Fitting a nanobody to a mixed hydrophobic and charged surface

A binder gains from covering greasy side chains, but pays for every polar group it strips of water and leaves without a partner. The site considered here, on a DUF3126 family protein from Parvularcula, poses both problems: its strands expose aromatic and aliphatic residues close to an arginine and several glutamates. All structures, and the direction of every change in binding, come from computation and have no experimental confirmation.

Target sequence: MSPTELDKLSRFLKARFRSETVTLKAVPGQGAAGVYDESEFLGLLTRDEDEGEISFDFVMRLPAEQDKISAWEISRLQQILAEVFRTEELRVEHRPNKDDSAEVYIGEEFIGVLFLDTEEDETIVSFNMGILDIDLDDAEGSA

Starting nanobody: QVQLVESGGGLVQPGRSLRLSCAASGYKLINSITAWYRQAPGKQRELVASIFSETIINYADSVKGRFTISRDNGKNTVYLQMNSLKPEDTAVYYCNVADGDYWGQGTQVTVSS

The predicted pose of the binder on its target:
Amino acid sequence: MSPTELDKLSRFLKARFRSETVTLKAVPGQGAAGVYDESEFLGLLTRDEDEGEISFDFVMRLPAEQDKISAWEISRLQQILAEVFRTEELRVEHRPNKDDSAEVYIGEEFIGVLFLDTEEDETIVSFNMGILDIDLDDAEGSA
Amino acid sequence: QVQLVESGGGLVQPGRSLRLSCAASGYKLINSITAWYRQAPGKQRELVASIFSETIINYADSVKGRFTISRDNGKNTVYLQMNSLKPEDTAVYYCNVADGDYWGQGTQVTVSS
Repeated sequence: MSPTELDKLSRFLKARFRSETVTLKAVPGQGAAGVYDESEFLGLLTRDEDEGEISFDFVMRLPAEQDKISAWEISRLQQILAEVFRTEELRVEHRPNKDDSAEVYIGEEFIGVLFLDTEEDETIVSFNMGILDIDLDDAEGSA
Repeated sequence: QVQLVESGGGLVQPGRSLRLSCAASGYKLINSITAWYRQAPGKQRELVASIFSETIINYADSVKGRFTISRDNGKNTVYLQMNSLKPEDTAVYYCNVADGDYWGQGTQVTVSS
């Protein structure tokens, strides 16, 4: 990631997490950066380029308490994410035909997806938030 | 109460192999970036390898093709397989968990004839 991209992403994420102590630490030799709030690791930011269009994915991993994203798990995850994003406008919405994923909103804005992920027989919840290059250029995203 | 315990260091001849282990307690390693760093005498601590997931792994250029980082989630342990060791690999190797910035005590690796 370029210094300019890191600076834009830092401003966007500070606004998104409502925290001035959010920092990004580039991963040397990769298009990735760790996202931190002070010493707390929030997740990994990766850069993707498809047909000249640049986008970024923020990935946060959370403990899974069940083997499906039930109504109980949705309520638990909503409480966790509301604290992370520092807003009571955060909502986790169940998908009627899916028990392994859910959508995340702040107010009316879709911000990402929760889904179950399994790695070497360990199940976790992955929160994935896409960030488009146009979102970084938006002055409202930095406010 | 996060504890990281490194093991597997030692004195070896050039061209030989070692496997370092970092056993964690009080934290599930799958939830964060776990990394191996090293510090040679008179040098700054440098990243050797890091793992976030099975598909997101990073290596320093100086160790690519020789070292392999891996994670055993059932044992909550991260490994560094070090092959074709060179004298310039001589250092204290440290395990790090990015979340909370926890470090192990370090394990000495010495590559010498």

Residues are numbered sequentially along each chain, not by an antibody convention. Each trial alters the nanobody and is compared with the incumbent, the best design up to that point.

Trial 1 makes the change Glu54Asp in CDR2. The glutamate rests against the target's Glu119 and hydrogen-bonds to it through its backbone, while lying close to the like charges of Glu119 and Glu120. The predicted result is a tie, and the incumbent stays. Aspartate draws back from Glu120 but remains beside Glu119, so any relief from repulsion is probably small.

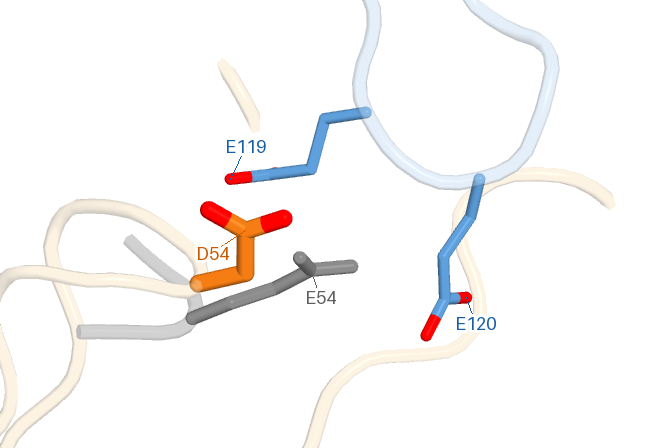
Glu54Asp beside the target's Glu119 and Glu120, with the old side chain gray, the new one orange and target residues blue. These views use one predicted model apiece and draw its polar contacts as dashes; a bond that most other predictions lack is treated as absent in the text.

Trial 2 tests Ser53Phe, at a CDR2 residue that only grazes the target's Arg61 and Glu119. This is a large predicted loss. The variant cannot be placed reliably on the target, so its contacts are unknown, but a phenyl ring may simply not fit between these charged residues.

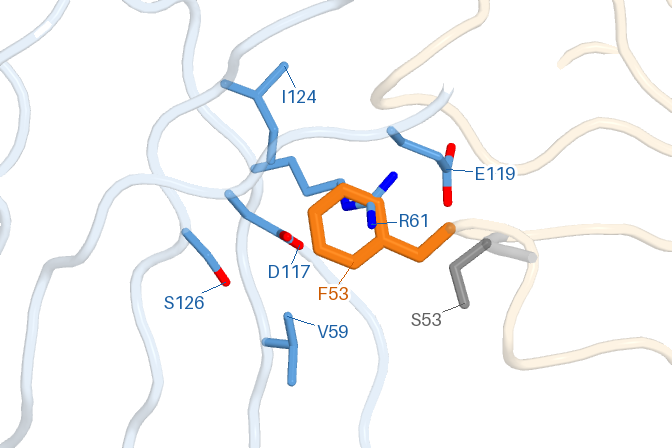
Ser53Phe laid onto the earlier design's pose, near the target's Arg61, Glu119 and Ile124.

Trial 3 combines Ile57Ser in CDR2 with Asp99Lys in CDR3. The backbone of Ile57 hydrogen-bonds to the target's Gln30, while Asp99 lies against the target's Phe41 and bonds to its backbone. By the model, the variant is far less likely to bind. No trustworthy complex emerges. Lysine cannot accept a hydrogen bond as aspartate does, but the blame cannot be divided between the changes.

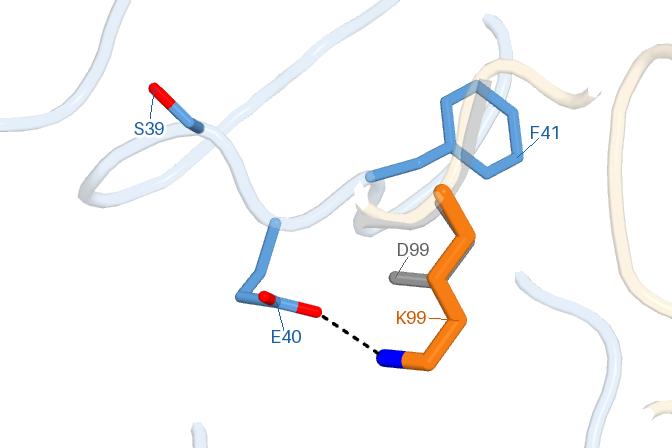
Asp99Lys near the target's Ser39, Glu40 and Phe41.

Trial 4 introduces Phe52Tyr. This CDR2 ring sits among the target's Phe41, Leu44, Val59 and Arg61, and its backbone bonds to Arg61. The change is expected to hurt. Tyrosine keeps these contacts and adds hydrogen bonds to the backbone of Val59 and Arg61, so the contacts alone do not explain the loss. Perhaps burying the hydroxyl costs more than its bonds repay.

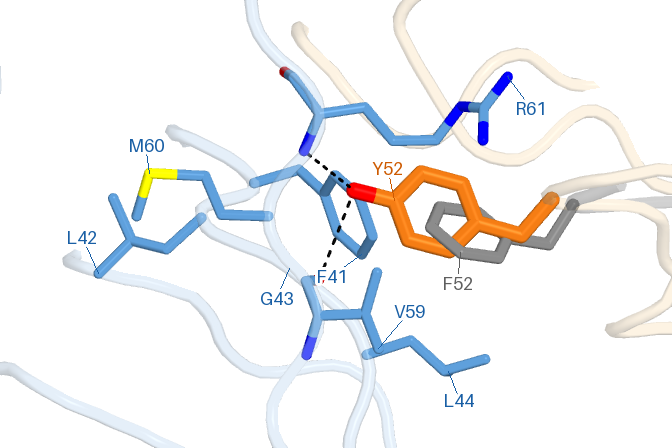
Phe52Tyr among the target's Phe41, Leu44, Val59 and Arg61.

Trial 5 makes Ser53Tyr, again replacing the serine that brushes the target's Arg61 and Glu119. The variant is far inferior by the score. As with phenylalanine, its placement is uncertain. Since a ring fares badly with or without a hydroxyl, bulk is the likely cause.

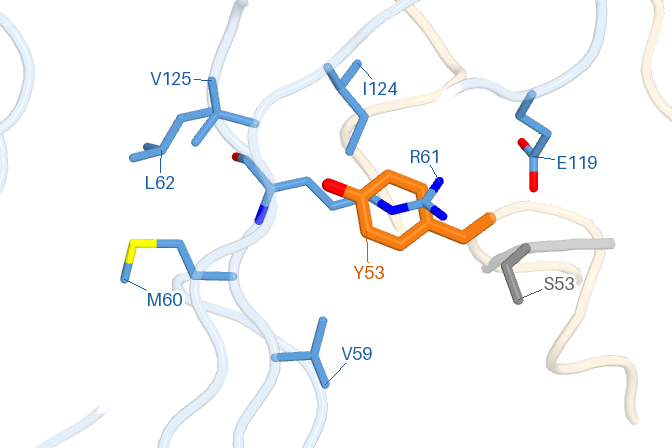
Ser53Tyr laid onto the earlier design's pose, near the target's Arg61, Glu119 and Ile124.

Trial 6 moves to CDR1 with Asn31Ile. The asparagine makes only glancing contact with the target's Phe41, Arg61, Leu62 and Pro63. The change is a predicted gain, and this design becomes the incumbent. Isoleucine settles against Arg61 and Pro63. A proline ring and the hydrocarbon stem of arginine both offer nonpolar surface, which probably suits it better than an amide.

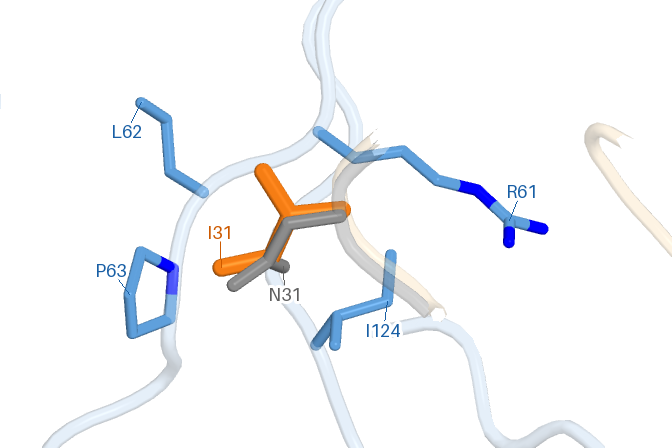
Asn31Ile beside the target's Arg61, Leu62, Pro63 and Ile124.

Trial 7 pairs Ile31Leu with Ser32Trp. In the incumbent, Ile31 touches the target's Arg61 and Pro63, and Ser32 just reaches the target's Phe41. The pair is expected to make little difference and is not kept. Leucine extends to the target's Leu62 and Ile124, and tryptophan leans on Phe41. More contact need not mean a better design, although opposing effects of the changes could be cancelling.

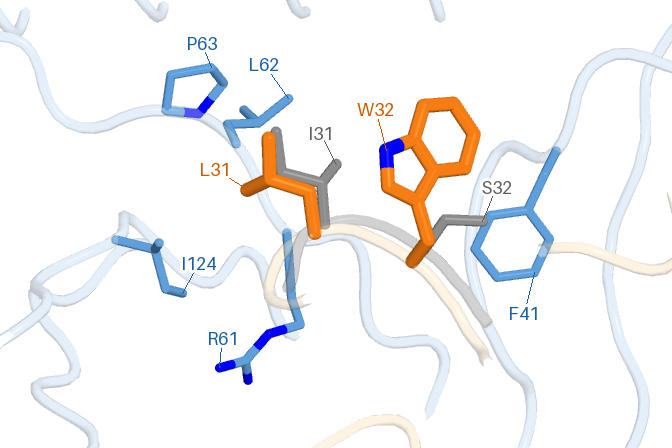
Ile31Leu and Ser32Trp against the target's Phe41, Arg61, Leu62, Pro63 and Ile124.

Trial 8 tests Ile30Phe in CDR1. The isoleucine contacts the target's Glu119, Glu122 and Ile124, with a backbone hydrogen bond to Arg61. The variant is superior by the score and takes over as incumbent. Phenylalanine keeps that bond and the contacts with Glu122 and Ile124, exchanging Glu119 for Leu62 and Pro63. The binder's Asn73 gains a hydrogen bond to Glu119, while its Ile31 leaves Arg61. Better coverage of a hydrophobic patch is the likely benefit.

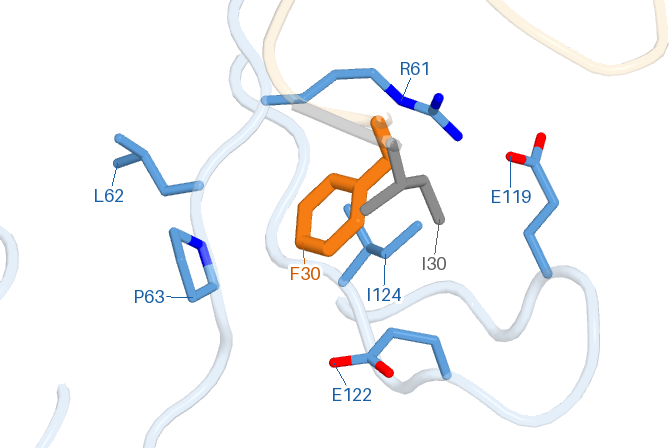
Ile30Phe near the target's Arg61, Leu62, Pro63, Glu122 and Ile124.

Trial 9 makes Ile33Trp, at a CDR1 residue lying against the target's Phe41 and Leu44. The change is expected to hurt greatly. Tryptophan reaches the target's Val27 and hydrogen-bonds to Tyr36, but gives up Leu44, and the binder's Asp99 loses its hold on Phe41. The large ring seems to make room at the expense of neighboring contacts.

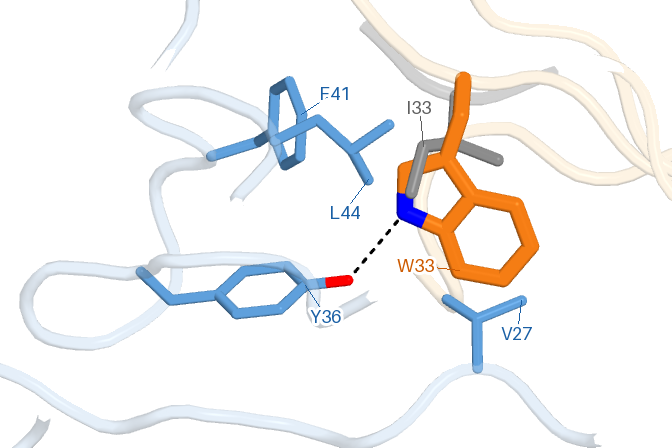
Ile33Trp among the target's Val27, Tyr36, Phe41 and Leu44.

Trial 10 replaces the same isoleucine, still against the target's Phe41 and Leu44, through Ile33Phe. A large loss is predicted. The ring keeps both partners and adds Val27, yet the binder's Asp99 again loses its hydrogen bond, and its Phe30 parts from the target's Leu62. Shape appears to matter here more than hydrophobicity alone.

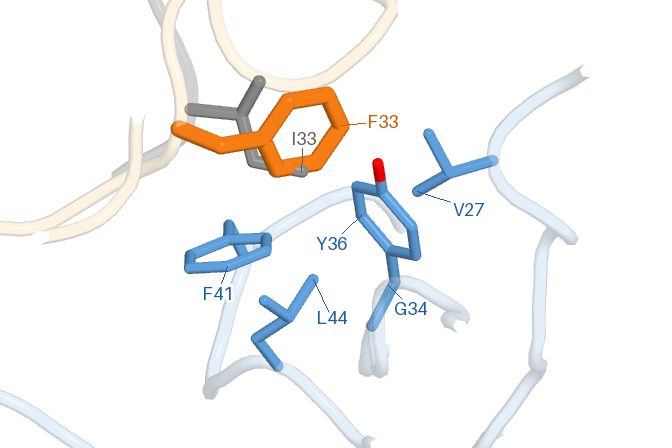
Ile33Phe among the target's Val27, Tyr36, Phe41 and Leu44.

Trial 11 introduces Ala98Pro in CDR3, where alanine touches the target's Tyr36. By the model, this variant is less likely to bind. Proline touches Tyr36 too, so the contacts offer no explanation. Its rigid ring and missing backbone NH may suit the loop poorly.

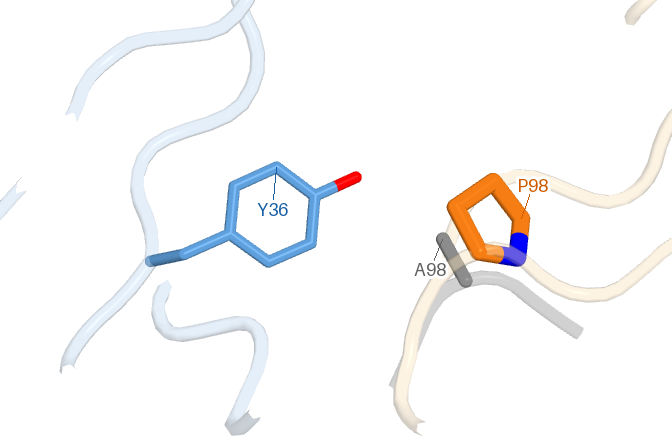
Ala98Pro beside the target's Tyr36.

Trial 12 combines Ile33Leu with Ala98Gly, altering the residues that meet the target's Phe41 and Leu44, and its Tyr36, respectively. The result is far inferior by the score. Leucine retains only Phe41, glycine hardly reaches the target, and the binder's Asp99 disengages from Phe41. Altered branching, a lost methyl group and a more flexible loop could each contribute.

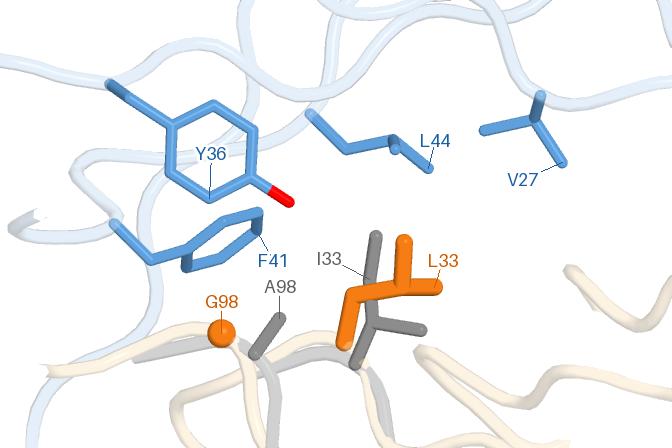
Ile33Leu and Ala98Gly near the target's Val27, Tyr36, Phe41 and Leu44.

Trial 13 tests Asp99Leu, replacing the aspartate that rests on the target's Phe41 and bonds to its backbone. The outcome is a predicted loss. Leucine lies instead against the target's Lys25 and Val27, and the binder's Asp101 forms a salt bridge with Lys25. These contacts apparently fail to replace the polar anchor at Phe41, which leucine's side chain cannot supply.

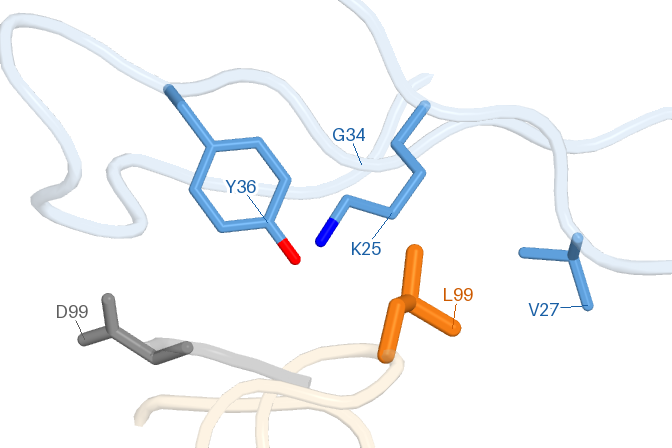
Asp99Leu, with the old binder laid onto the new pose, near the target's Lys25, Val27 and Tyr36.

Trial 14 pairs Ile56Trp in CDR2 with Ala98Val in CDR3. Ile56 touches the target's Leu44, and Ala98 its Tyr36. Together the changes are expected to help, and both enter the incumbent. Tryptophan keeps Leu44 and spreads across the target's Val27, Gly29 and Ala32. Valine meets the target's Pro28, as do the binder's Ile33 and Ala35, although Ile33 leaves Phe41. The gain plausibly comes from enclosing this largely nonpolar loop, but neither change can be credited alone.

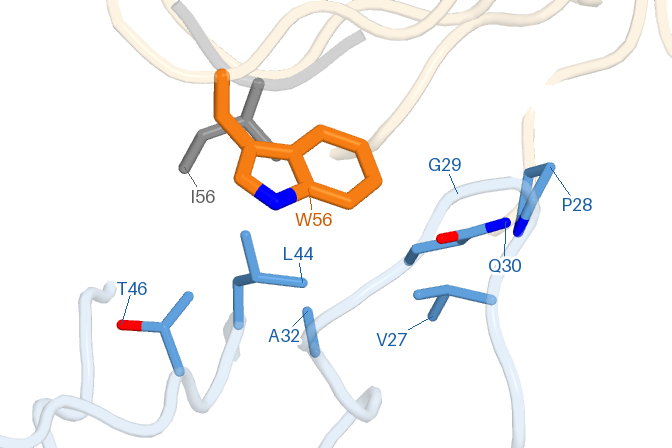
Ile56Trp beside the target's Val27, Pro28, Gly29, Ala32 and Leu44.

Trial 15 makes Phe30Leu, where the ring covers the target's Leu62, Pro63 and Ile124. The variant is inferior by the score, and phenylalanine stays. Leucine preserves the backbone bond to the target's Arg61 but misses Leu62, and the binder's Asn73 loses its bond to the backbone of Glu119. Like isoleucine before it, leucine seems too small to span the patch.

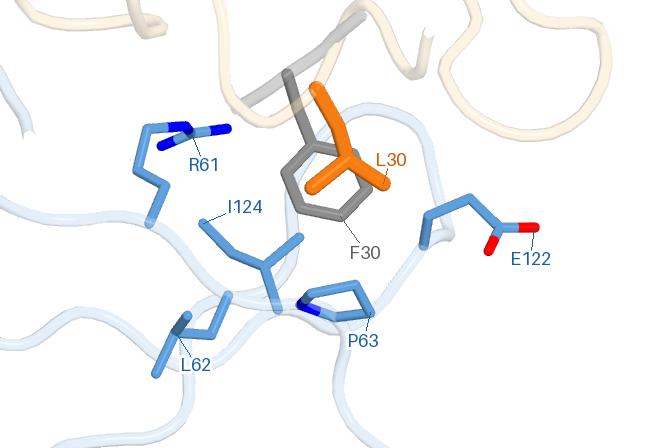
Phe30Leu near the target's Arg61, Leu62, Pro63 and Ile124.

The best design is therefore that of trial 14, carrying Ile30Phe, Asn31Ile, Ile56Trp and Ala98Val. It is predicted to be far superior to the starting nanobody, and its interface is modelled with confidence.

Final nanobody: QVQLVESGGGLVQPGRSLRLSCAASGYKLFISITAWYRQAPGKQRELVASIFSETWINYADSVKGRFTISRDNGKNTVYLQMNSLKPEDTAVYYCNVVDGDYWGQGTQVTVSS

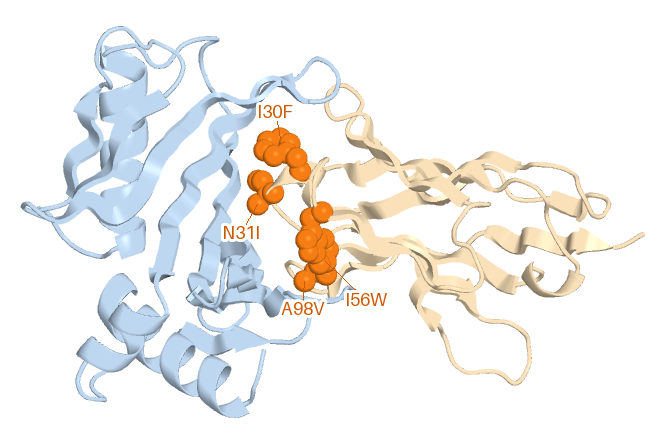
The final complex, with the target pale blue, the binder pale orange and side chains that differ from the start shown as orange spheres.

For this target, the predictions favor well-fitted hydrophobic side chains in three places. The binder's Phe30 covers the target's Leu62, Pro63 and Ile124, and its Phe52 sits among Phe41, Leu44, Val59 and Arg61. Binder residues Trp56 and Val98, favored as a pair, join Ile33 around the target's Val27 and Pro28. Isoleucine is also preferred to asparagine at binder position 31, although its direct contacts fade in the final model.

Polar contacts frame this core. The binder's Asp99 bonds to the backbone of the target's Phe41, and every modelled variant that loses this bond fares worse. Binder residues Lys28 and Arg71 form salt bridges with the target's Glu122 and Glu119, and the binder's Asn73 hydrogen-bonds to Glu119, though none of these is tested directly. On the binder, the predictions argue for keeping the small Ser53 and the branched Ile33, and for avoiding aromatic rings at either position, tyrosine at 52, proline at 98 and leucine at 99.